User: The target is a sporulation protein from Nannocystis.

Target sequence: MEFIHRLKGAVGIGAPTLTIAGVAGPVRAGEVIRGTVAVRGGSYEVPVLSVALHFDEQRLRHTRPSAAMRPDRVRRRHLASAELALDGPVLQPGQQIVREFALPLPPALAPSAGSLAYALVAEMAIAGLDPRAEVPLVVVA

Starting nanobody: QVQLVESGGGLVQVGGSLRLSCVVSGSISSRYVMGWYRQAPGKRREMVADIDSFGNTFYAGSVKGRFTISRDNAKKTSYLQMNNVKPEDTGVYYCRLKGIGRYWGQGTQVTVSS

Backbone model:
Amino acid sequence: MEFIHRLKGAVGIGAPTLTIAGVAGPVRAGEVIRGTVAVRGGSYEVPVLSVALHFDEQRLRHTRPSAAMRPDRVRRRHLASAELALDGPVLQPGQQIVREFALPLPPALAPSAGSLAYALVAEMAIAGLDPRAEVPLVVVA
Amino acid sequence: QVQLVESGGGLVQVGGSLRLSCVVSGSISSRYVMGWYRQAPGKRREMVADIDSFGNTFYAGSVKGRFTISRDNAKKTSYLQMNNVKPEDTGVYYCRLKGIGRYWGQGTQVTVSS
Repeated sequence: MEFIHRLKGAVGIGAPTLTIAGVAGPVRAGEVIRGTVAVRGGSYEVPVLSVALHFDEQRLRHTRPSAAMRPDRVRRRHLASAELALDGPVLQPGQQIVREFALPLPPALAPSAGSLAYALVAEMAIAGLDPRAEVPLVVVA
Repeated sequence: QVQLVESGGGLVQVGGSLRLSCVVSGSISSRYVMGWYRQAPGKRREMVADIDSFGNTFYAGSVKGRFTISRDNAKKTSYLQMNNVKPEDTGVYYCRLKGIGRYWGQGTQVTVSS
């Protein structure tokens, strides 16, 4: 088990995992998005107190106009955010925690179209790669 | 307001050693990750090392075994000990802090000369 701690620095092996569930689209401006975030501890203790939850605007860009539609980068902007507190000062190996959320969306949102997309993102700050979950959401008029 | 102040950058010969420091000032929670990133000329910014408040560490493969990250929680300071430096270690080194918020320092130049 101690050997695993020395190997975690190469990749996200043994890191906690996140899952978003219960979110159904399409969504509208001013709506409250509800669902759950599930957290599963990895192979060792981490000092994490919360999961960050964001509703992101994603603008897809093409750096080379061509017949192939291959976006080269995505610009992201947080439009709404919440912090979901966990049970204690430490996330234990294999620990499972579920948190319900209710995230109000902005009162004005452009509908999804073309190069404009949206996602709900959950993440936590740990040493190394941050665990992350993402759910695409379609905004309608 | 949270500020990160790096120090210790400069010129170092190939195979030499250099120690970078980053001091956190301002009000911040006790559960945060301190780290170092670097940007070499013509390259994207890349992660070098992270350390959490328990002392768990993560290193980029290119620096593992040569660089050591450490922290002094009482002084709110992280250190990056760079040993056996190579020309490819040249770049601007940024202190980073992540927790509820995410913060960057201004960067400090490290130049490895032959």

Model: All structures and binding outcomes here are predictions from modeled complexes, not measurements.

User: Is the nanobody variant with Val33Thr, Phe58Tyr and Arg102Asp predicted to be the better binder?

Model: Val33 (CDR1) rests on target Ile126 and Ala127, Phe58 (CDR2) meets target Gly9, Val11 and Gly128, and Arg102 (CDR3) salt-bridges target Asp130. The variant is predicted far worse, with no reliable pose. Placing aspartate near another negative charge may contribute. The start remains the running best.

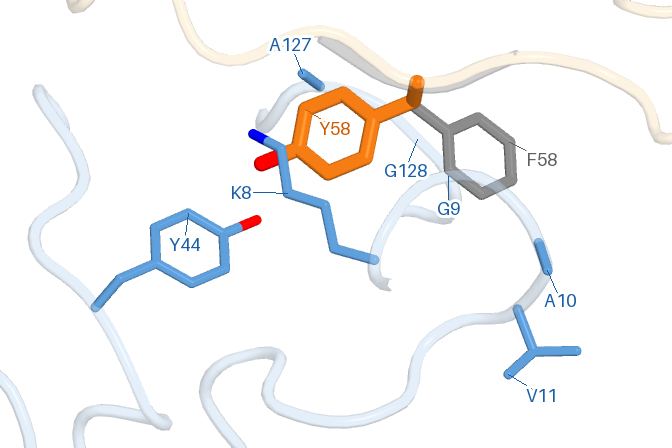
Phe58Tyr overlaid on the earlier pose near target Gly9 and Gly128, with the old side chain gray, the new orange and the target blue. Throughout, dashed lines are the polar contacts of just the one model drawn; the discussion ignores those that don't recur across predictions.

User: Do Ile51Asn, Thr57Val and Phe58Leu tend to improve or spoil binding?

Model: Besides Phe58's contacts, CDR2's Ile51 grazes target Ala127, and its Thr57 grazes target Lys8 and Gly9. The replacements tend to spoil predicted binding. Leu58 shifts onto target Leu7, which Val57 brushes, while Asn51 finds no stable partner. Losing the ring's packing may matter.

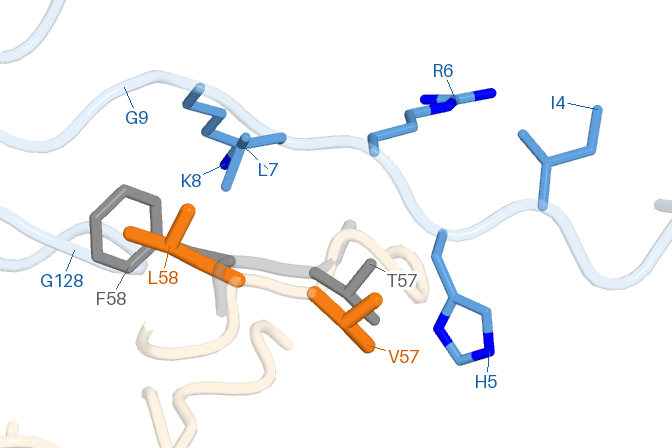
Phe58Leu and Thr57Val near target Leu7, Lys8 and Gly9.

User: Does binding get worse or better with Phe58Tyr, Lys98Arg and Gly101Tyr?

Model: Phe58 lies against target Gly128. In CDR3, Lys98 salt-bridges target Asp130 and hydrogen-bonds the target backbone at Ile126 and Gly128, while Gly101 lacks steady contact. Most likely neither: predicted binding is similar, so the start stays. In a shifted pose, Arg98 keeps the bridge, Tyr58 meets target Leu7, Ala127 and Gly128, and Tyr101 reaches target His54 and His78. Preserving the charge may explain the tolerance.

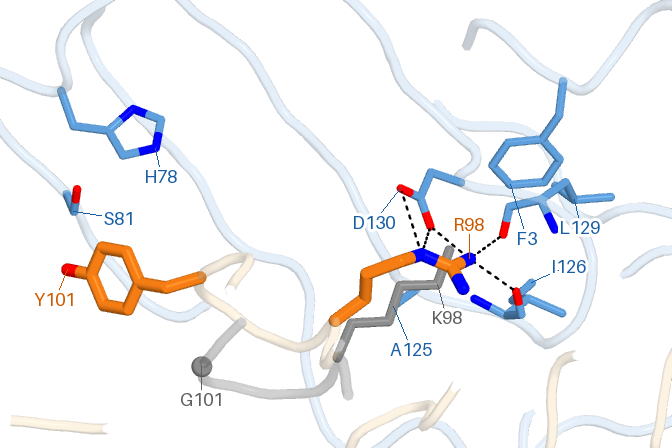
Lys98Arg and Gly101Tyr near target Asp130 and His78.

User: Do Arg31Phe and Phe58Asn improve or worsen binding?

Model: Arg31 (CDR1) leans on target Pro47 and Leu49, and Phe58 on target Gly9, Val11 and Gly128. The pair worsens predicted binding, leaving the pose uncertain. Polar asparagine may suit the ring's largely nonpolar site poorly.

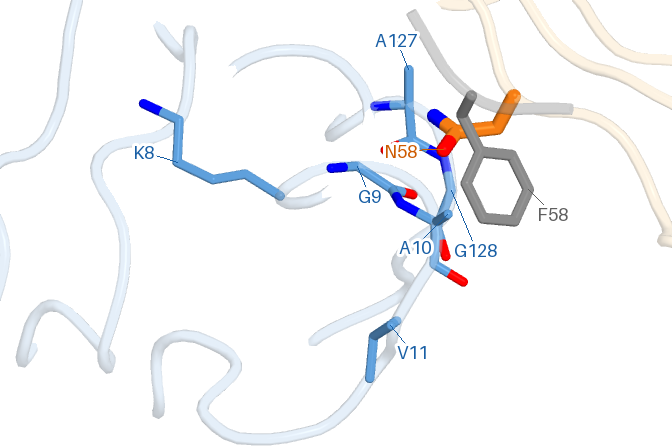
Phe58Asn near target Gly9, Val11 and Gly128.

User: Is the variant with Arg31Thr, Asp50Asn and Ile100Glu predicted to bind better?

Model: Arg31 contacts target Pro47 and Leu49, Asp50 (CDR2) hydrogen-bonds target Gly128's backbone, and Ile100 (CDR3) skims target Ser50 and Glu83. No, predicted far worse, without a dependable pose. Glutamate might repel target Glu83, and asparagine might weaken the backbone bond.

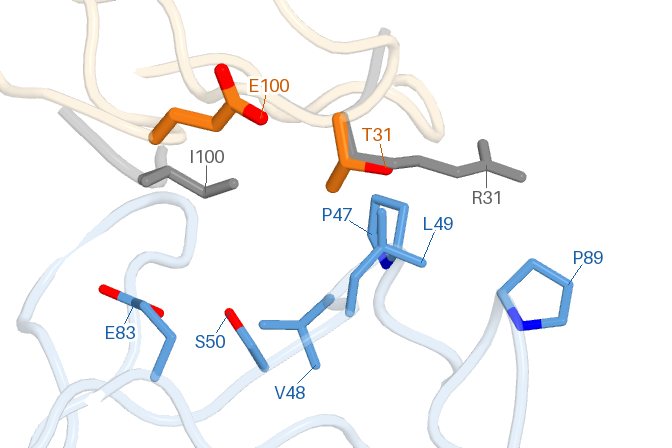
Arg31Thr and Ile100Glu overlaid on the earlier pose near target Leu49 and Glu83.

User: Do Asp50Tyr, Lys98Tyr and Gly99Ile tend to help or spoil binding?

Model: Asp50 and Lys98 both bond to target Gly128's backbone, and Gly99 (CDR3) brushes target Ala125. Predicted binding suffers badly, and no clear pose emerges. Bulky, neutral tyrosines probably cannot reproduce the two charged groups' interactions.

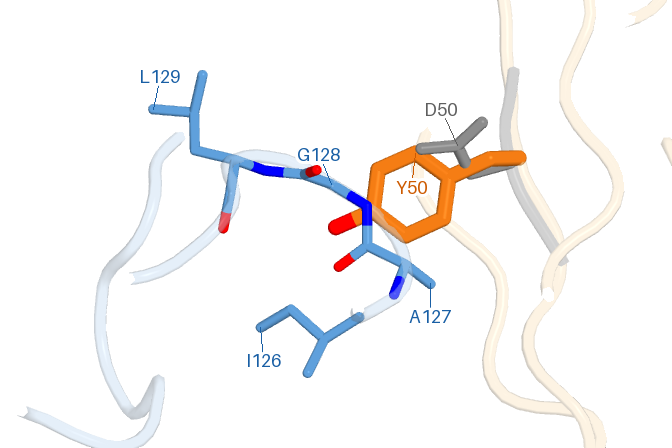
Asp50Tyr overlaid on the earlier pose near target Ala127 and Gly128.

User: Is binding worse or better with Asp50Asn and Arg102Ile?

Model: Asp50 engages target Ala127 and Gly128, and Arg102 pairs with target Asp130. Much worse, most likely, with no trustworthy pose predicted. Both replacements remove a charge facing this target loop, so either could be responsible.

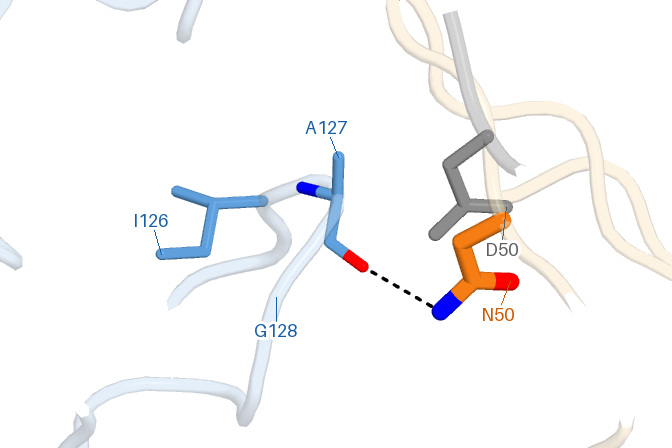
Asp50Asn near target Ile126, Ala127 and Gly128.

User: Can you tell me whether Val33Leu, Asn56Gln and Ile100Pro improve or worsen binding?

Model: Val33 sits against target Ile126 and Ala127, and Ile100 grazes target Glu83. Asn56 (CDR2) touches target Lys8 and Tyr44 and hydrogen-bonds target Glu45's backbone. Predicted binding worsens sharply, with the pose unresolved. The longer side chains may not fit, and proline may distort CDR3.

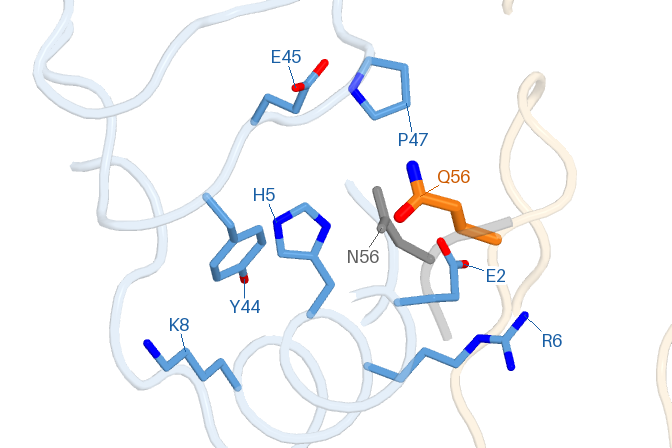
Asn56Gln near target Lys8, Tyr44 and Glu45.

User: Are Val33Ile, Asn56Asp and Phe58Leu predicted to make a better binder?

Model: The original residues meet target Ile126, Glu45 and Gly9, respectively. No, predicted far worse, with no convincing placement. Aspartate may be repelled by target Glu45, and even isoleucine could crowd valine's site.

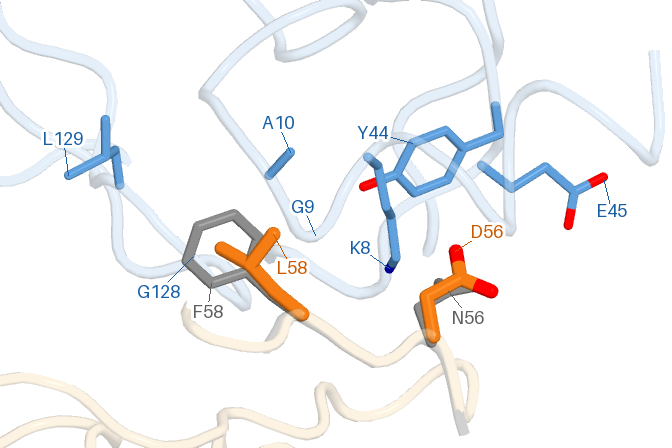
Phe58Leu and Asn56Asp overlaid on the earlier pose near target Gly9 and Glu45.

User: Do Asp52Leu and Phe58Leu tend to improve or spoil binding?

Model: Asp52 (CDR2) rests on target Pro47, and Phe58 covers target Gly9, Val11 and Gly128. They are predicted to spoil it severely, leaving no settled pose. Leu58 also appears in a milder loss, which hints that Asp52 matters without isolating it.

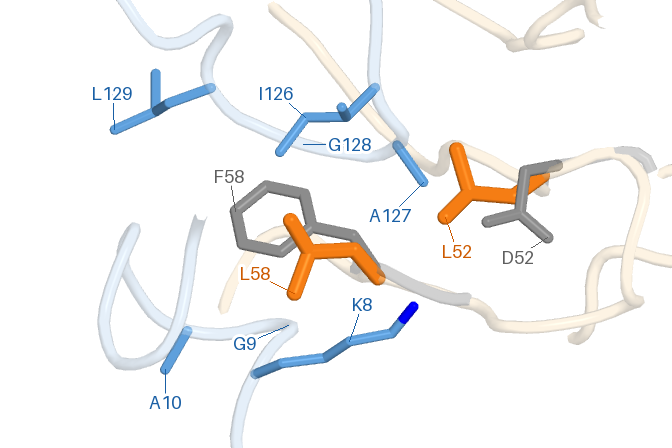
Phe58Leu and Asp52Leu overlaid on the earlier pose near target Gly9 and Ala127.

User: Does binding get worse or better with Val33Gln, Asp52Asn and Asn56Val?

Model: These binder positions contact target Ile126, Pro47 and Glu45, respectively. Far worse is the prediction, and the pose is unreliable. Glutamine brings polarity to a nonpolar contact, and valine's side chain cannot hydrogen-bond, both plausible costs.

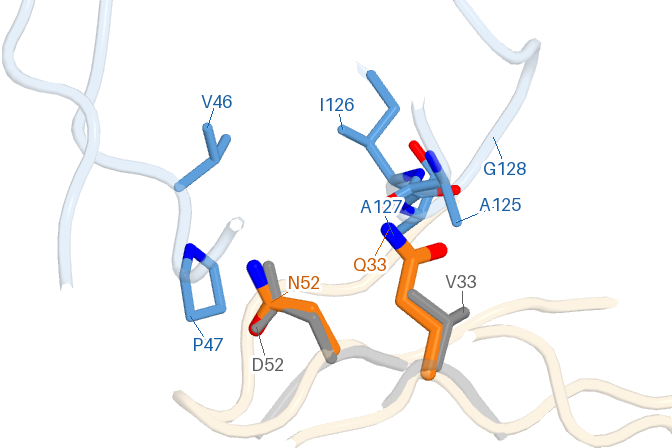
Val33Gln and Asp52Asn overlaid on the earlier pose near target Pro47 and Ile126.

User: Do Asp50Ser, Ser53Arg and Tyr59Trp improve or worsen binding?

Model: In CDR2, Asp50 bonds to target Gly128, Ser53 skims target Pro47, and Tyr59 shares a backbone-to-backbone hydrogen bond with target Gly9. They greatly worsen predicted binding, with no firm placement. Serine may fall short of aspartate's partner, while the larger residues may crowd the interface.

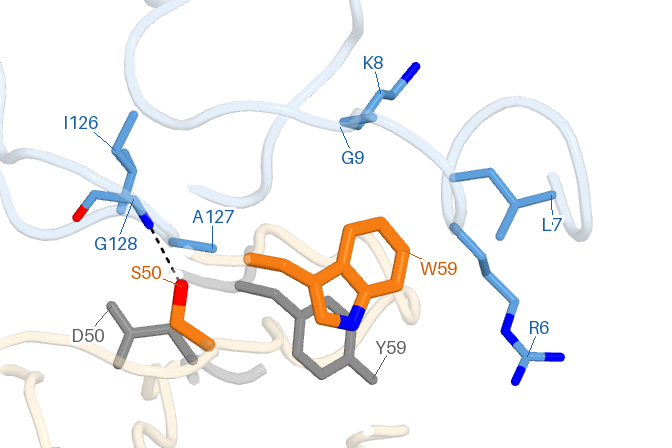
Tyr59Trp and Asp50Ser near target Gly9 and Gly128.

User: Is the variant with Val33Arg, Asn56Ser and Tyr59Phe predicted to bind better?

Model: Val33 touches target Ile126 and Ala127, while Asn56 and Tyr59 bond to the target backbone at Glu45 and Gly9. No, predicted far worse, without a credible pose. A long, charged arginine seems ill suited to valine's nonpolar site.

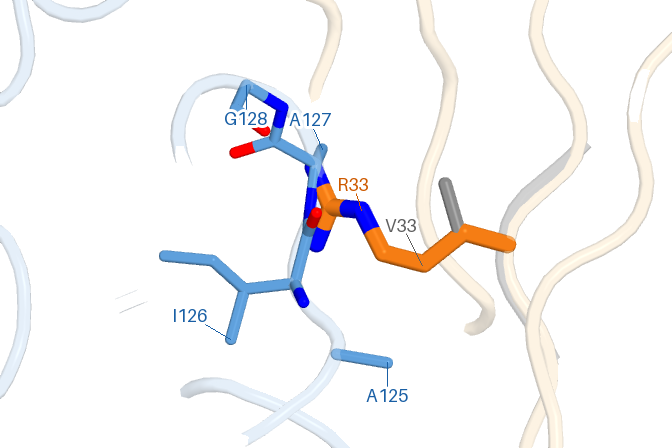
Val33Arg overlaid on the earlier pose near target Ile126 and Ala127.

User: Do Phe58Val, Ile100Phe and Gly101Phe tend to improve or spoil binding?

Model: Phe58 covers target Gly9, Val11 and Gly128, Ile100 only brushes target Ser50 and Glu83, and Gly101 has no steady partner. They tend to improve predicted binding, and this variant becomes the running best.

The pose shifts, putting Val58 against target Ala127 and Gly128. Phe100 spreads over target Ala52, His54, Ser81, Ala82 and Glu83, its backbone bonding to that histidine, and Phe101 meets target His54, His78 and Ser81. The rings probably help by covering more of the target's strands, though no replacement is isolated.

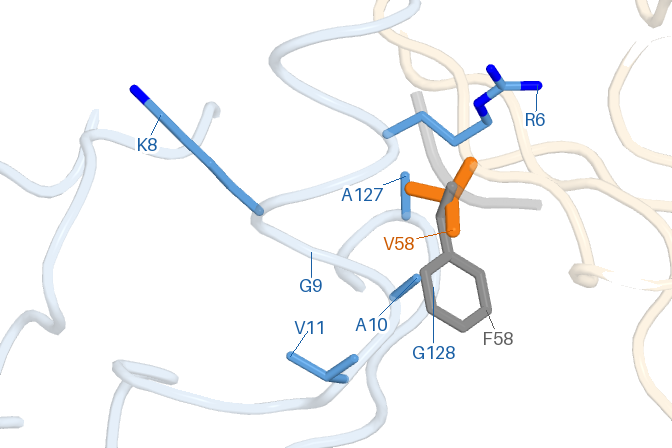
Phe58Val near target Ala127 and Gly128.

User: On that background, does binding get worse or better with Arg31Val and Phe54Gly?

Model: Arg31 now touches target Leu49 and bonds to target Pro89's backbone, while Phe54 (CDR2) lies on target Pro47 and Val90. Better, most likely, according to the prediction, so both carry forward.

Val31 nestles against target Pro47, Val48 and Leu49, and Gly54 only grazes that proline. Binder Asn56 regains its bond to target Glu45, though Phe100 loses target His54. Valine's fit to the hydrophobic stretch may outweigh the losses, or glycine may let CDR2 settle.

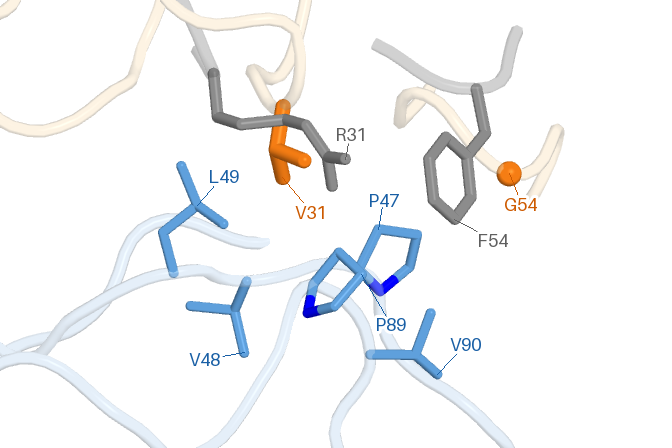
Arg31Val and Phe54Gly near target Pro47, Leu49 and Val90.

User: Do Val31Arg, Val33Met and Arg102Met improve or worsen binding?

Model: Val31 covers target Pro47 through Leu49, Val33 meets target Ile126 and Ala127, and Arg102 now salt-bridges target Glu123 and Asp130. Predicted binding worsens greatly, with no assured pose, so the running best stands. Methionine cannot keep those bridges and may be too long at position 33.

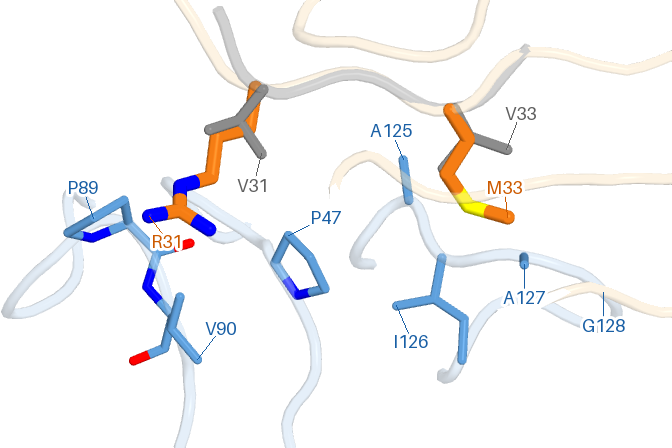
Val31Arg and Val33Met overlaid on the earlier pose near target Pro47 and Ile126.

User: Is the variant with Ser29Pro, Ser30Asp and Ser53Ala predicted to be the better binder?

Model: In CDR1, Ser29 brushes target Leu49 and Ser30 has no lasting contact; in CDR2, Ser53 skims target Pro47. Yes, predicted better, and all three are kept. Ala53 now sits against target Pro47, plausibly a better nonpolar match. Pro29 and Asp30 gain no contacts, so contacts cannot explain any contribution from them.

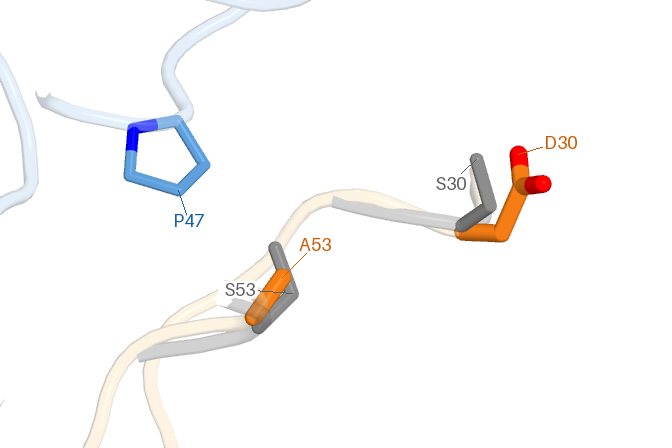
Ser53Ala and Ser30Asp, shown with target Pro47.

User: Which design is best overall, and what does this target want from a binder?

Model: The best carries Ser29Pro, Ser30Asp, Arg31Val, Ser53Ala, Phe54Gly, Phe58Val, Ile100Phe and Gly101Phe. It has a confidently modeled interface and is predicted to bind far better than the start.

Its sequence: QVQLVESGGGLVQVGGSLRLSCVVSGSIPDVYVMGWYRQAPGKRREMVADIDAGGNTVYAGSVKGRFTISRDNAKKTSYLQMNNVKPEDTGVYYCRLKGFFRYWGQGTQVTVSS

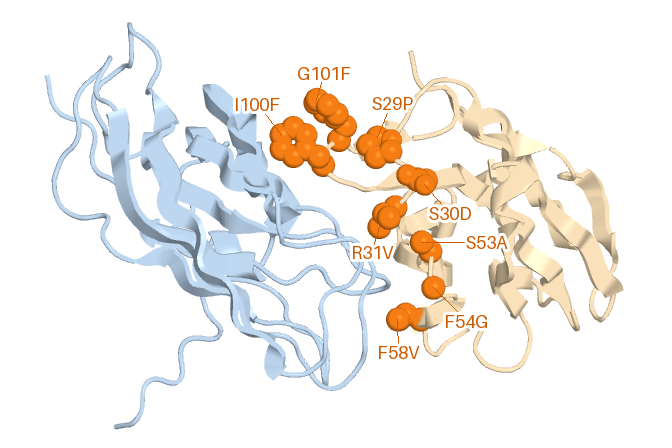
The final complex, with the target pale blue, the binder pale orange and side chains differing from the start as orange spheres.

The predictions favor charged binder residues around the target loop from Ala125 to Asp130: Asp50 and Lys98 for backbone hydrogen bonds, and positive charges at 98 and 102 for salt bridges. Compact Val33 and Val58 supply that loop's nonpolar partners.

Around target Pro47, they favor small nonpolar side chains at binder positions 31 and 53, alongside Asp52, with Asn56 bonding to target Glu45's backbone. They also favor aromatic rings in CDR3, particularly Phe100 against target Ala52, Ala82 and Glu83.

Because the replacements come in groups, individual blame is uncertain. Still, every variant that replaces binder Val33, Asp50, Asp52 or Asn56, or removes the positive charge at 98 or 102, is predicted to bind far worse, making those the changes to avoid.